# Substitutions in a minibinder designed against peptidyl-prolyl cis-trans isomerase C

The target is peptidyl-prolyl cis-trans isomerase C from Piscirickettsiaceae, a member of an enzyme class that isomerizes peptide bonds preceding proline. The site spans strands, helices and loops, which an 80-residue minibinder meets with three helices.

Target sequence: MIHPDSRAKAHHILLESEEAALALIPQIQSLEDFERLAREYSTCPSAKIGGDIGLVKPEVIVAELAEQIFSDLPLNQVLGPFKTVHGYHLVWIKRRHLAG

Starting binder sequence: SKEIELTFFLVPTFQLNYDHLMKILNGEETEDTEWYDIEKGEGYLERARAKADWFREFLEKMAVFMEEHREEFEELARRR

Predicted structure:
């Protein structure tokens, strides 16, 4: 489905509830906001670096998140919340290349 | 546990990013080099080094954590 040569650069915020994620969305107008809120609220270890998960490939992240990132969703804005087995994710996609 | 599962999820991505940044710092160009700071102007290598340091520090902490929970991580790896 997703070509394995697809690539993205992304940040995320992991939260325990949909309500927590929805409350943050209006506070995010920039990547700086996203990073600040990731450091403050994300339950993922990447919180320490502003939610920066760097270069992402389809095979190294959970399928549910890969399906959203490697799609036609817009770049450089907050996206989500997206549910995975880990909780609810807000995502910020800086760049994306869809191979295939 | 949740922390163990998140570590298992993140380490491959962060290792990929560290390895890639080190290639940039060693002067090795790859198809992925443009993903880390596409403007190769002033400060490019300094920004790459700073990012690599972030991933290295995280990976060092996770290496200790993974060793402390070796059996659990080996179990997760077998399920993949």
């Amino acid at each position: 489905m997703i070509h394995p040569d697809s690539r993205a650069k992304a940040h995320h915020i992991l939260l325990e509830s949909e309500e927590a994620a929805l409350a943050l969305i209006p506070q995010i107008q920039s990547l700086e906001d996203f990073e600040r809120l990731a450091r403050e609220y994300s339950t993922c270890p990447s919180a320490k670096i502003g939610g920066d998960i760097g270069l992402v490939k389809p095979e190294v992240i959970v399928a549910e998140l890969a399906e959203q990132i490697f799609s036609d969703l817009p770049l450089n804005q907050v996206l989500g919340p997206f549910k995975t087995v880990h909780g609810y994710h807000l995502v910020w996609i800086k760049r994306r290349h869809l191979a295939g | 546990s949740k922390e163990i599962e998140l570590t298992f999820f993140l380490v491959p991505t962060f290792q990929l990013n560290y390895d890639h940044l080190m290639k940039i710092l060693n002067g090795e160009e790859t198809e992925d080099t443009e993903w880390y700071d596409i403007e190769k102007g002033e400060g490019y290598l300094e920004r790459a080094r700073a990012k690599a340091d972030w991933f290295r520090e995280f990976l060092e902490k996770m290496a200790v954590f993974m060793e402390e929970h070796r059996e659990e991580f080996e179990e997760l790896a077998r399920r993949r």

All structures and binding effects described here are computed predictions, not measurements. Each variant carries substitutions in the binder and is compared with the current lead, initially the starting design. Substitutions carry forward only where stated.

## 1. T13L and F58E

With T13L and F58E, predicted affinity increases greatly, and both carry forward. Binder Thr13 only grazes a nonpolar patch, whereas leucine settles against target Ile53 and Val56. Binder Glu58 gives up most of phenylalanine's contact with target Pro45. Better hydrophobic packing at position 13 is a plausible cause, but neither substitution is tested alone.

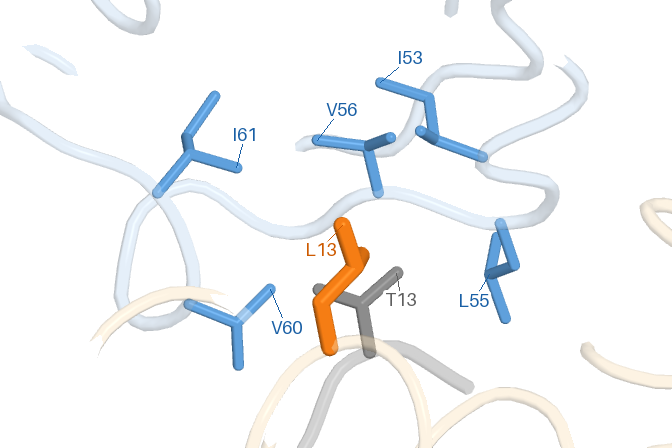
T13L, with the old side chain gray, the new one orange, and target residues including Ile53 and Val56 blue. Dashes in these pictures mark polar contacts in a single prediction; the text counts only contacts that most of the models share.

## 2. W54S

The W54S variant is predicted to bind far more weakly. In helix 3, binder Trp54 lies against target Pro45, Ser46, Lys48 and Ile49, while serine scarcely reaches Ile49. This helical surface appears to need a large side chain to cover it.

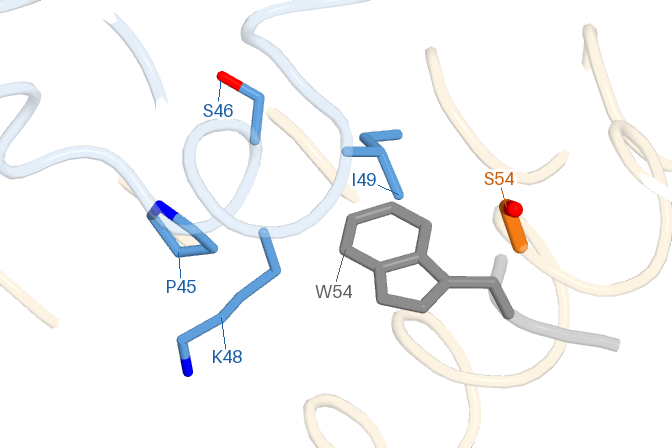
W54S beside target Pro45, Ser46, Lys48 and Ile49.

## 3. N17H and Y36W

The variant combining N17H and Y36W underperforms severely in silico. Binder Asn17 hydrogen-bonds to the backbone of target Ile53 and Leu55; histidine loses both bonds and retains only contact with target Gly54. Binder position 36 makes marginal contact before and after. The lost bonds are the likelier cause, though the effects are not separated.

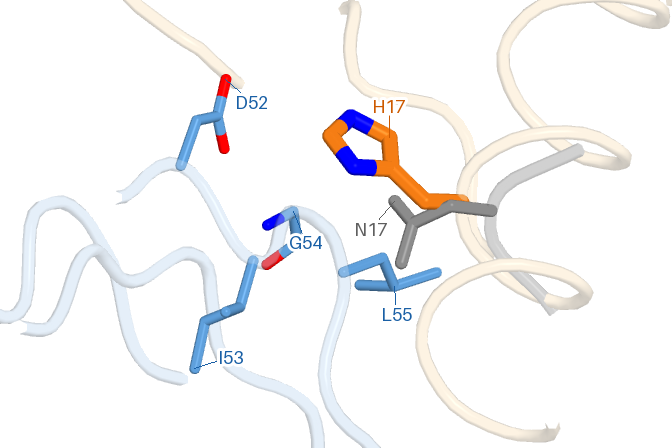
N17H beside target Ile53, Gly54 and Leu55.

## 4. L13F and K51G

L13F with K51G is expected to give a much weaker binder. The complex cannot be modelled reliably, so the new contacts are unknown. Phenylalanine may crowd the space at target Ile53 and Val56, while glycine cannot keep binder Lys51's salt bridge to target Asp52 and may destabilize helix 3.

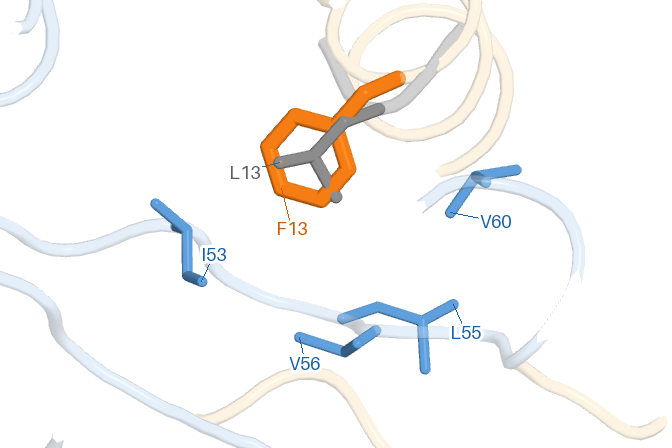
L13F near target Ile53, Leu55, Val56 and Val60.

## 5. I38D and W54F

Together, I38D and W54F outperform the current lead in silico, and both are kept. In helix 2, binder Ile38 has no lasting target contact, whereas aspartate forms salt bridges with target Lys9 and Lys94, although binder Asp37 loses its bridge to the latter. Binder Phe54 covers the same residues as tryptophan. Charge pairing may explain the gain, but the smaller ring could also contribute.

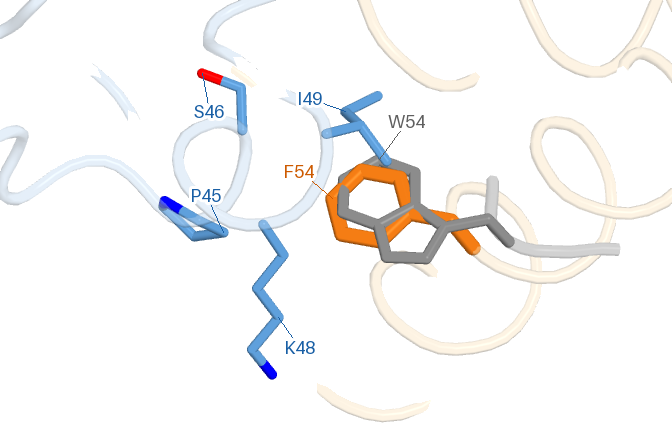
W54F beside target Pro45, Ser46, Lys48 and Ile49.

## 6. H20I

H20I is predicted to bind more tightly and becomes the current lead. Both side chains reach from helix 1 to target Leu55, and nonpolar isoleucine is probably the better partner for leucine. Binder Asn17 also gains contact with that leucine, while binder Asp32 loses its salt bridge to target Arg7.

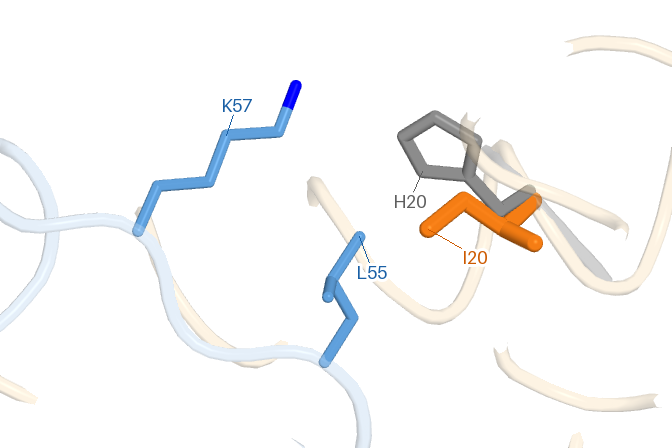
H20I near target Leu55 and Lys57.

## 7. L10F and D32Q

Predicted affinity decreases with L10F and D32Q. Binder Leu10 rests on target Cys44 and Pro45; phenylalanine keeps Cys44 but trades Pro45 for target His12. Binder Gln32 loses aspartate's salt bridge to target Lys57 and most of its contact with target Leu55. Either change could be responsible.

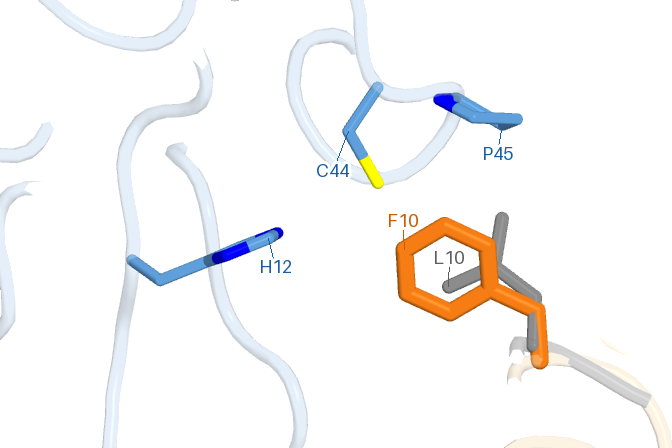
L10F near target His12, Cys44 and Pro45.

## 8. L13V

L13V leaves predicted affinity essentially unchanged. Valine keeps target Ile53 and exchanges target Val56 and Ile61 for Val60, suggesting that this hydrophobic patch accepts either branched aliphatic side chain.

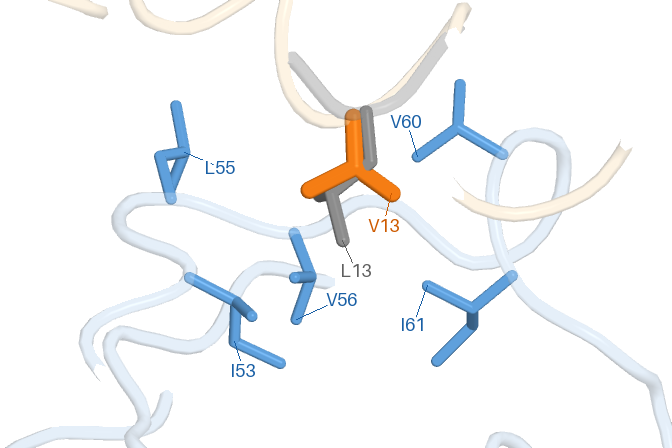
L13V among target Ile53, Val56, Val60 and Ile61.

## 9. F9W

By the score, F9W is comparable to the current lead. Binder Phe9 contacts target Ile61 and His86. Tryptophan adds target His12, Leu65 and His89, plus a hydrogen bond to the target's Val60 backbone. The contacts do not explain why this brings no gain.

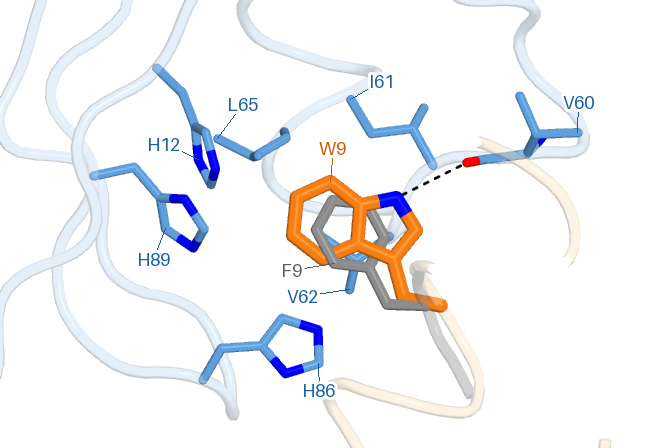
F9W among target His12, Val60, Ile61, Leu65, His86 and His89.

## 10. I4Y

The I4Y variant is expected to bind about as well as the current lead. Neither side chain at this helix 1 position engages the target consistently, which fits the result.

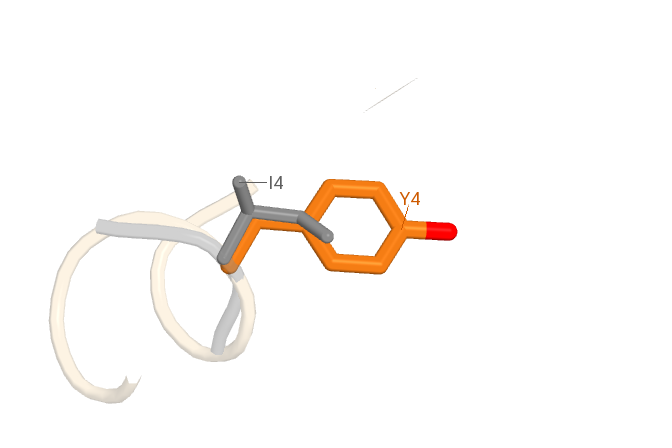
I4Y, with no target residue close enough to be drawn.

## 11. E58D

With E58D, predicted affinity holds steady. The shorter acid keeps contact with target Pro45 but loses the salt bridge to target Lys48, suggesting that this bridge contributes little.

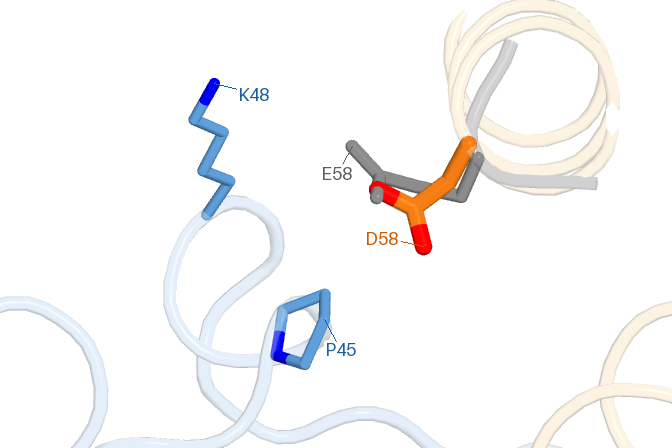
E58D beside target Pro45 and Lys48.

## 12. P12L and D38Q

The variant with P12L and D38Q is inferior by the score. Binder position 12 contacts target Val60 as either proline or leucine. Binder Gln38 meets target Arg95 but forfeits the salt bridges to target Lys9 and Lys94. Loss of the charge is a likely explanation, although P12L may share the cost.

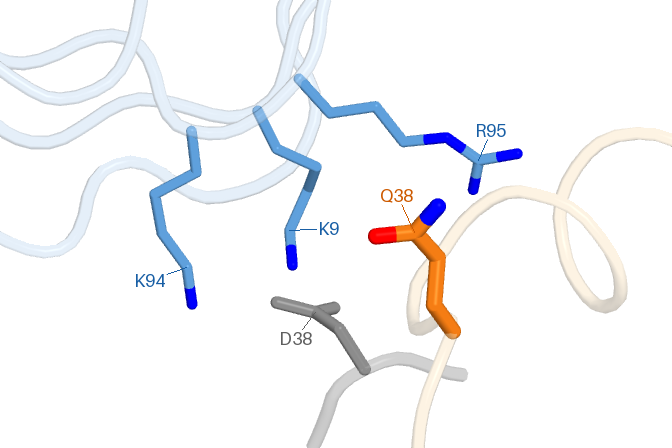
D38Q near target Lys9, Lys94 and Arg95.

## 13. L10K and W35M

L10K with W35M is predicted to bind more weakly. Binder Lys10 only brushes target Pro45, where leucine engages both it and Cys44. Binder Trp35 spans target Arg7, Ala8, Lys9, Leu55 and Arg95 through His97; methionine no longer reaches Arg96 or His97. Reduced packing at either position could account for the decline.

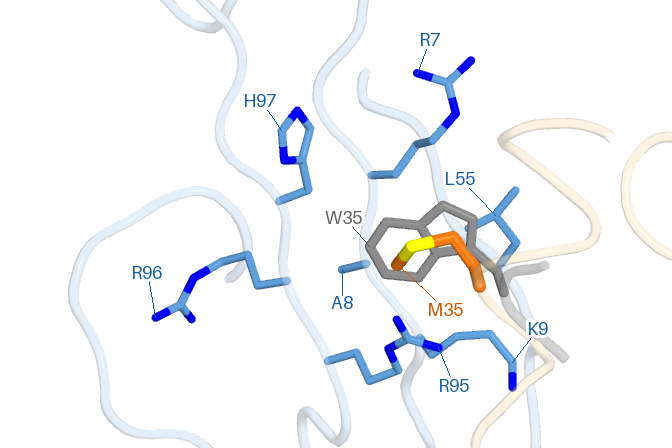
W35M among target Arg7, Lys9, Leu55, Arg95, Arg96 and His97.

## 14. L6Q and D32A

Combining L6Q and D32A makes little difference in silico. Binder Gln6 loosens leucine's contacts with target Leu14 and His86, and binder Ala32 loses those of aspartate with target Leu55 and Lys57. Both sets appear dispensable, which points tentatively to L10F as the liability in variant 7.

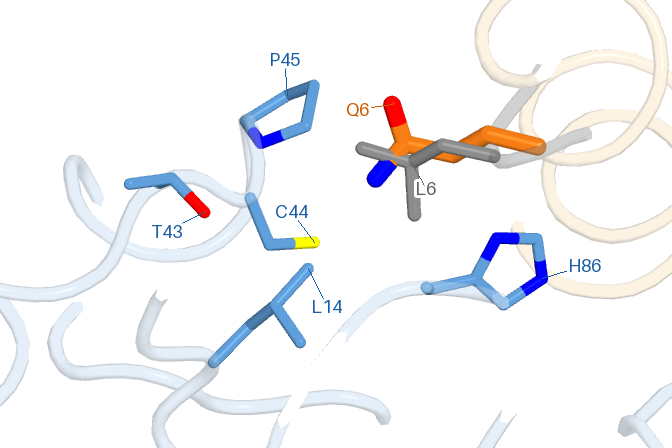
L6Q near target Leu14, Cys44, Pro45 and His86.

## 15. L10I and E39D

The L10I and E39D variant is expected to be a weaker binder. Binder Ile10 retains target Pro45 but not Cys44. Binder Asp39 loses glutamate's salt bridge to target Lys9, along with its proximity to like-charged target Asp52. Side-chain shape and reach may both matter, but their effects cannot be told apart.

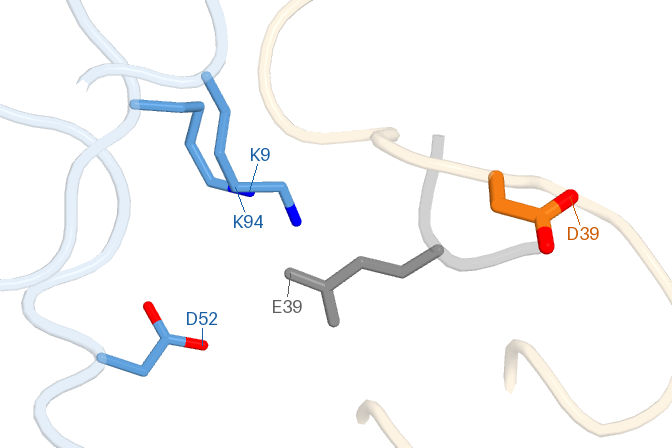
E39D near target Lys9, Asp52 and Lys94.

## 16. L6F and F9A

Predicted affinity is about the same with L6F and F9A. Binder Phe6 keeps target Leu14 and His86 and adds Cys44 and Pro45, while binder Ala9 loses close contact with target Ile61 and His86. One ring may compensate for the other, or neither position may matter much.

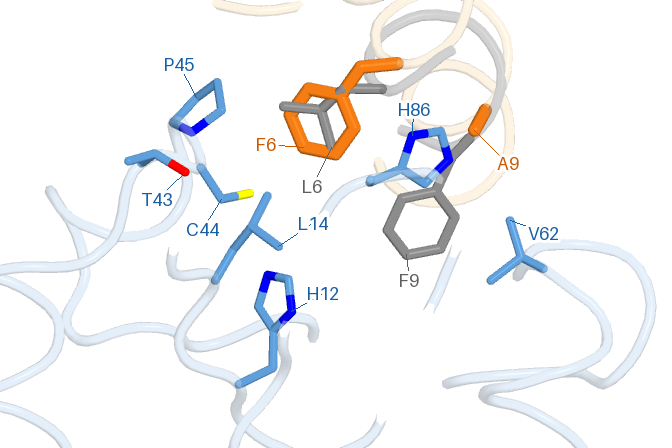
L6F and F9A near target Leu14, Cys44, Pro45 and His86.

## 17. Y36F

Y36F performs on a par with the current lead in silico. Either ring lies against target Lys9, so the tyrosine hydroxyl seems unnecessary.

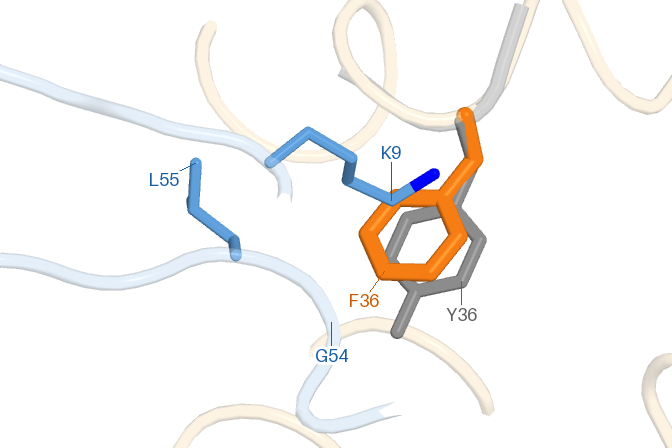
Y36F near target Lys9, Gly54 and Leu55.

## 18. L16V and E34G

L16V with E34G is roughly neutral by the score. Binder Val16 keeps leucine's contact with target Lys57 but not Leu55. Binder position 34 hydrogen-bonds to target Arg95 through its own backbone, which probably explains why glycine serves.

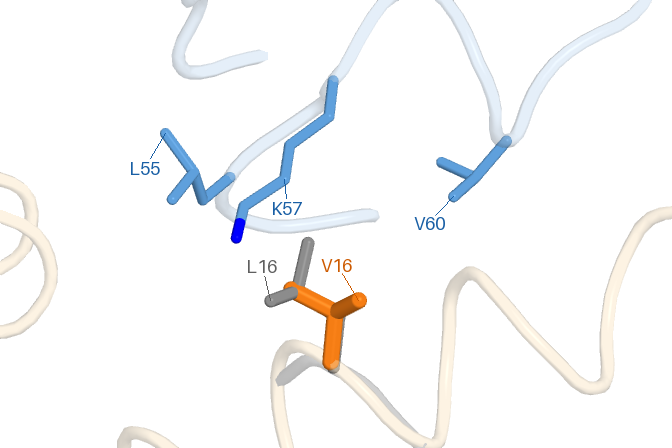
L16V near target Leu55, Lys57 and Val60.

## 19. E58I

The E58I variant is predicted to bind about as tightly as the current lead. Isoleucine maintains contact with target Pro45 without the salt bridge to target Lys48, again suggesting that the bridge is optional.

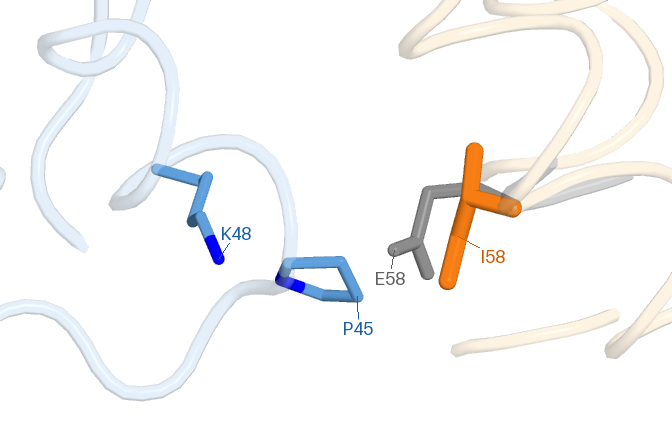
E58I beside target Pro45 and Lys48.

## Final design and interface preferences

The best design is variant 6, which carries T13L, H20I, I38D, W54F and F58E. It is predicted to bind far more tightly than the starting design, and its interface is modelled with confidence.

Final binder sequence: SKEIELTFFLVPLFQLNYDILMKILNGEETEDTEWYDDEKGEGYLERARAKADFFREELEKMAVFMEEHREEFEELARRR

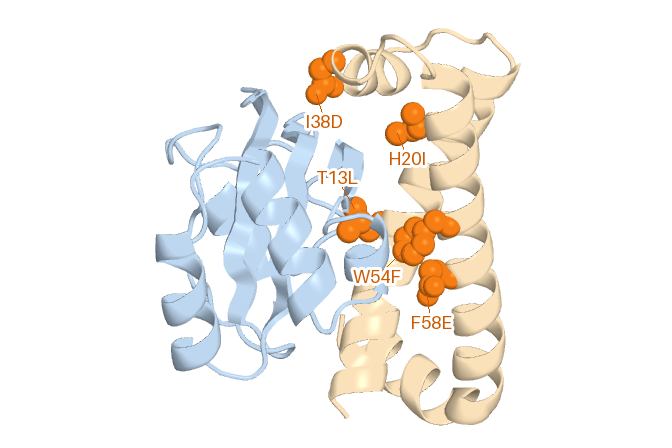
The final complex, with the target pale blue, the binder pale orange and side chains that differ from the start as orange spheres.

The clearest preferences come from single substitutions. The predictions favor an aromatic ring at binder position 54, covering the target helix from Pro45 to Ile49, and isoleucine over histidine at binder position 20, against target Leu55. Leucine and valine serve similarly at binder position 13, beside target Ile53.

With less certainty, because the substitutions are paired, the predictions favor binder Asn17 for hydrogen bonds to the target backbone, binder Leu10 against target Cys44 and Pro45, and binder Trp35 across the target's strands. They also favor the binder acids Asp38 and Glu39 facing the basic patch of target Lys9 and Lys94.

Binder positions 4, 6, 9, 16, 34 and 58 tolerate the changes tried, and added contacts alone do not ensure higher predicted affinity. The predictions argue against a small polar residue at binder position 54 and, more tentatively, against replacing binder Asn17, Leu10 or Trp35, neutralizing binder Asp38, shortening binder Glu39, or combining L13F with K51G.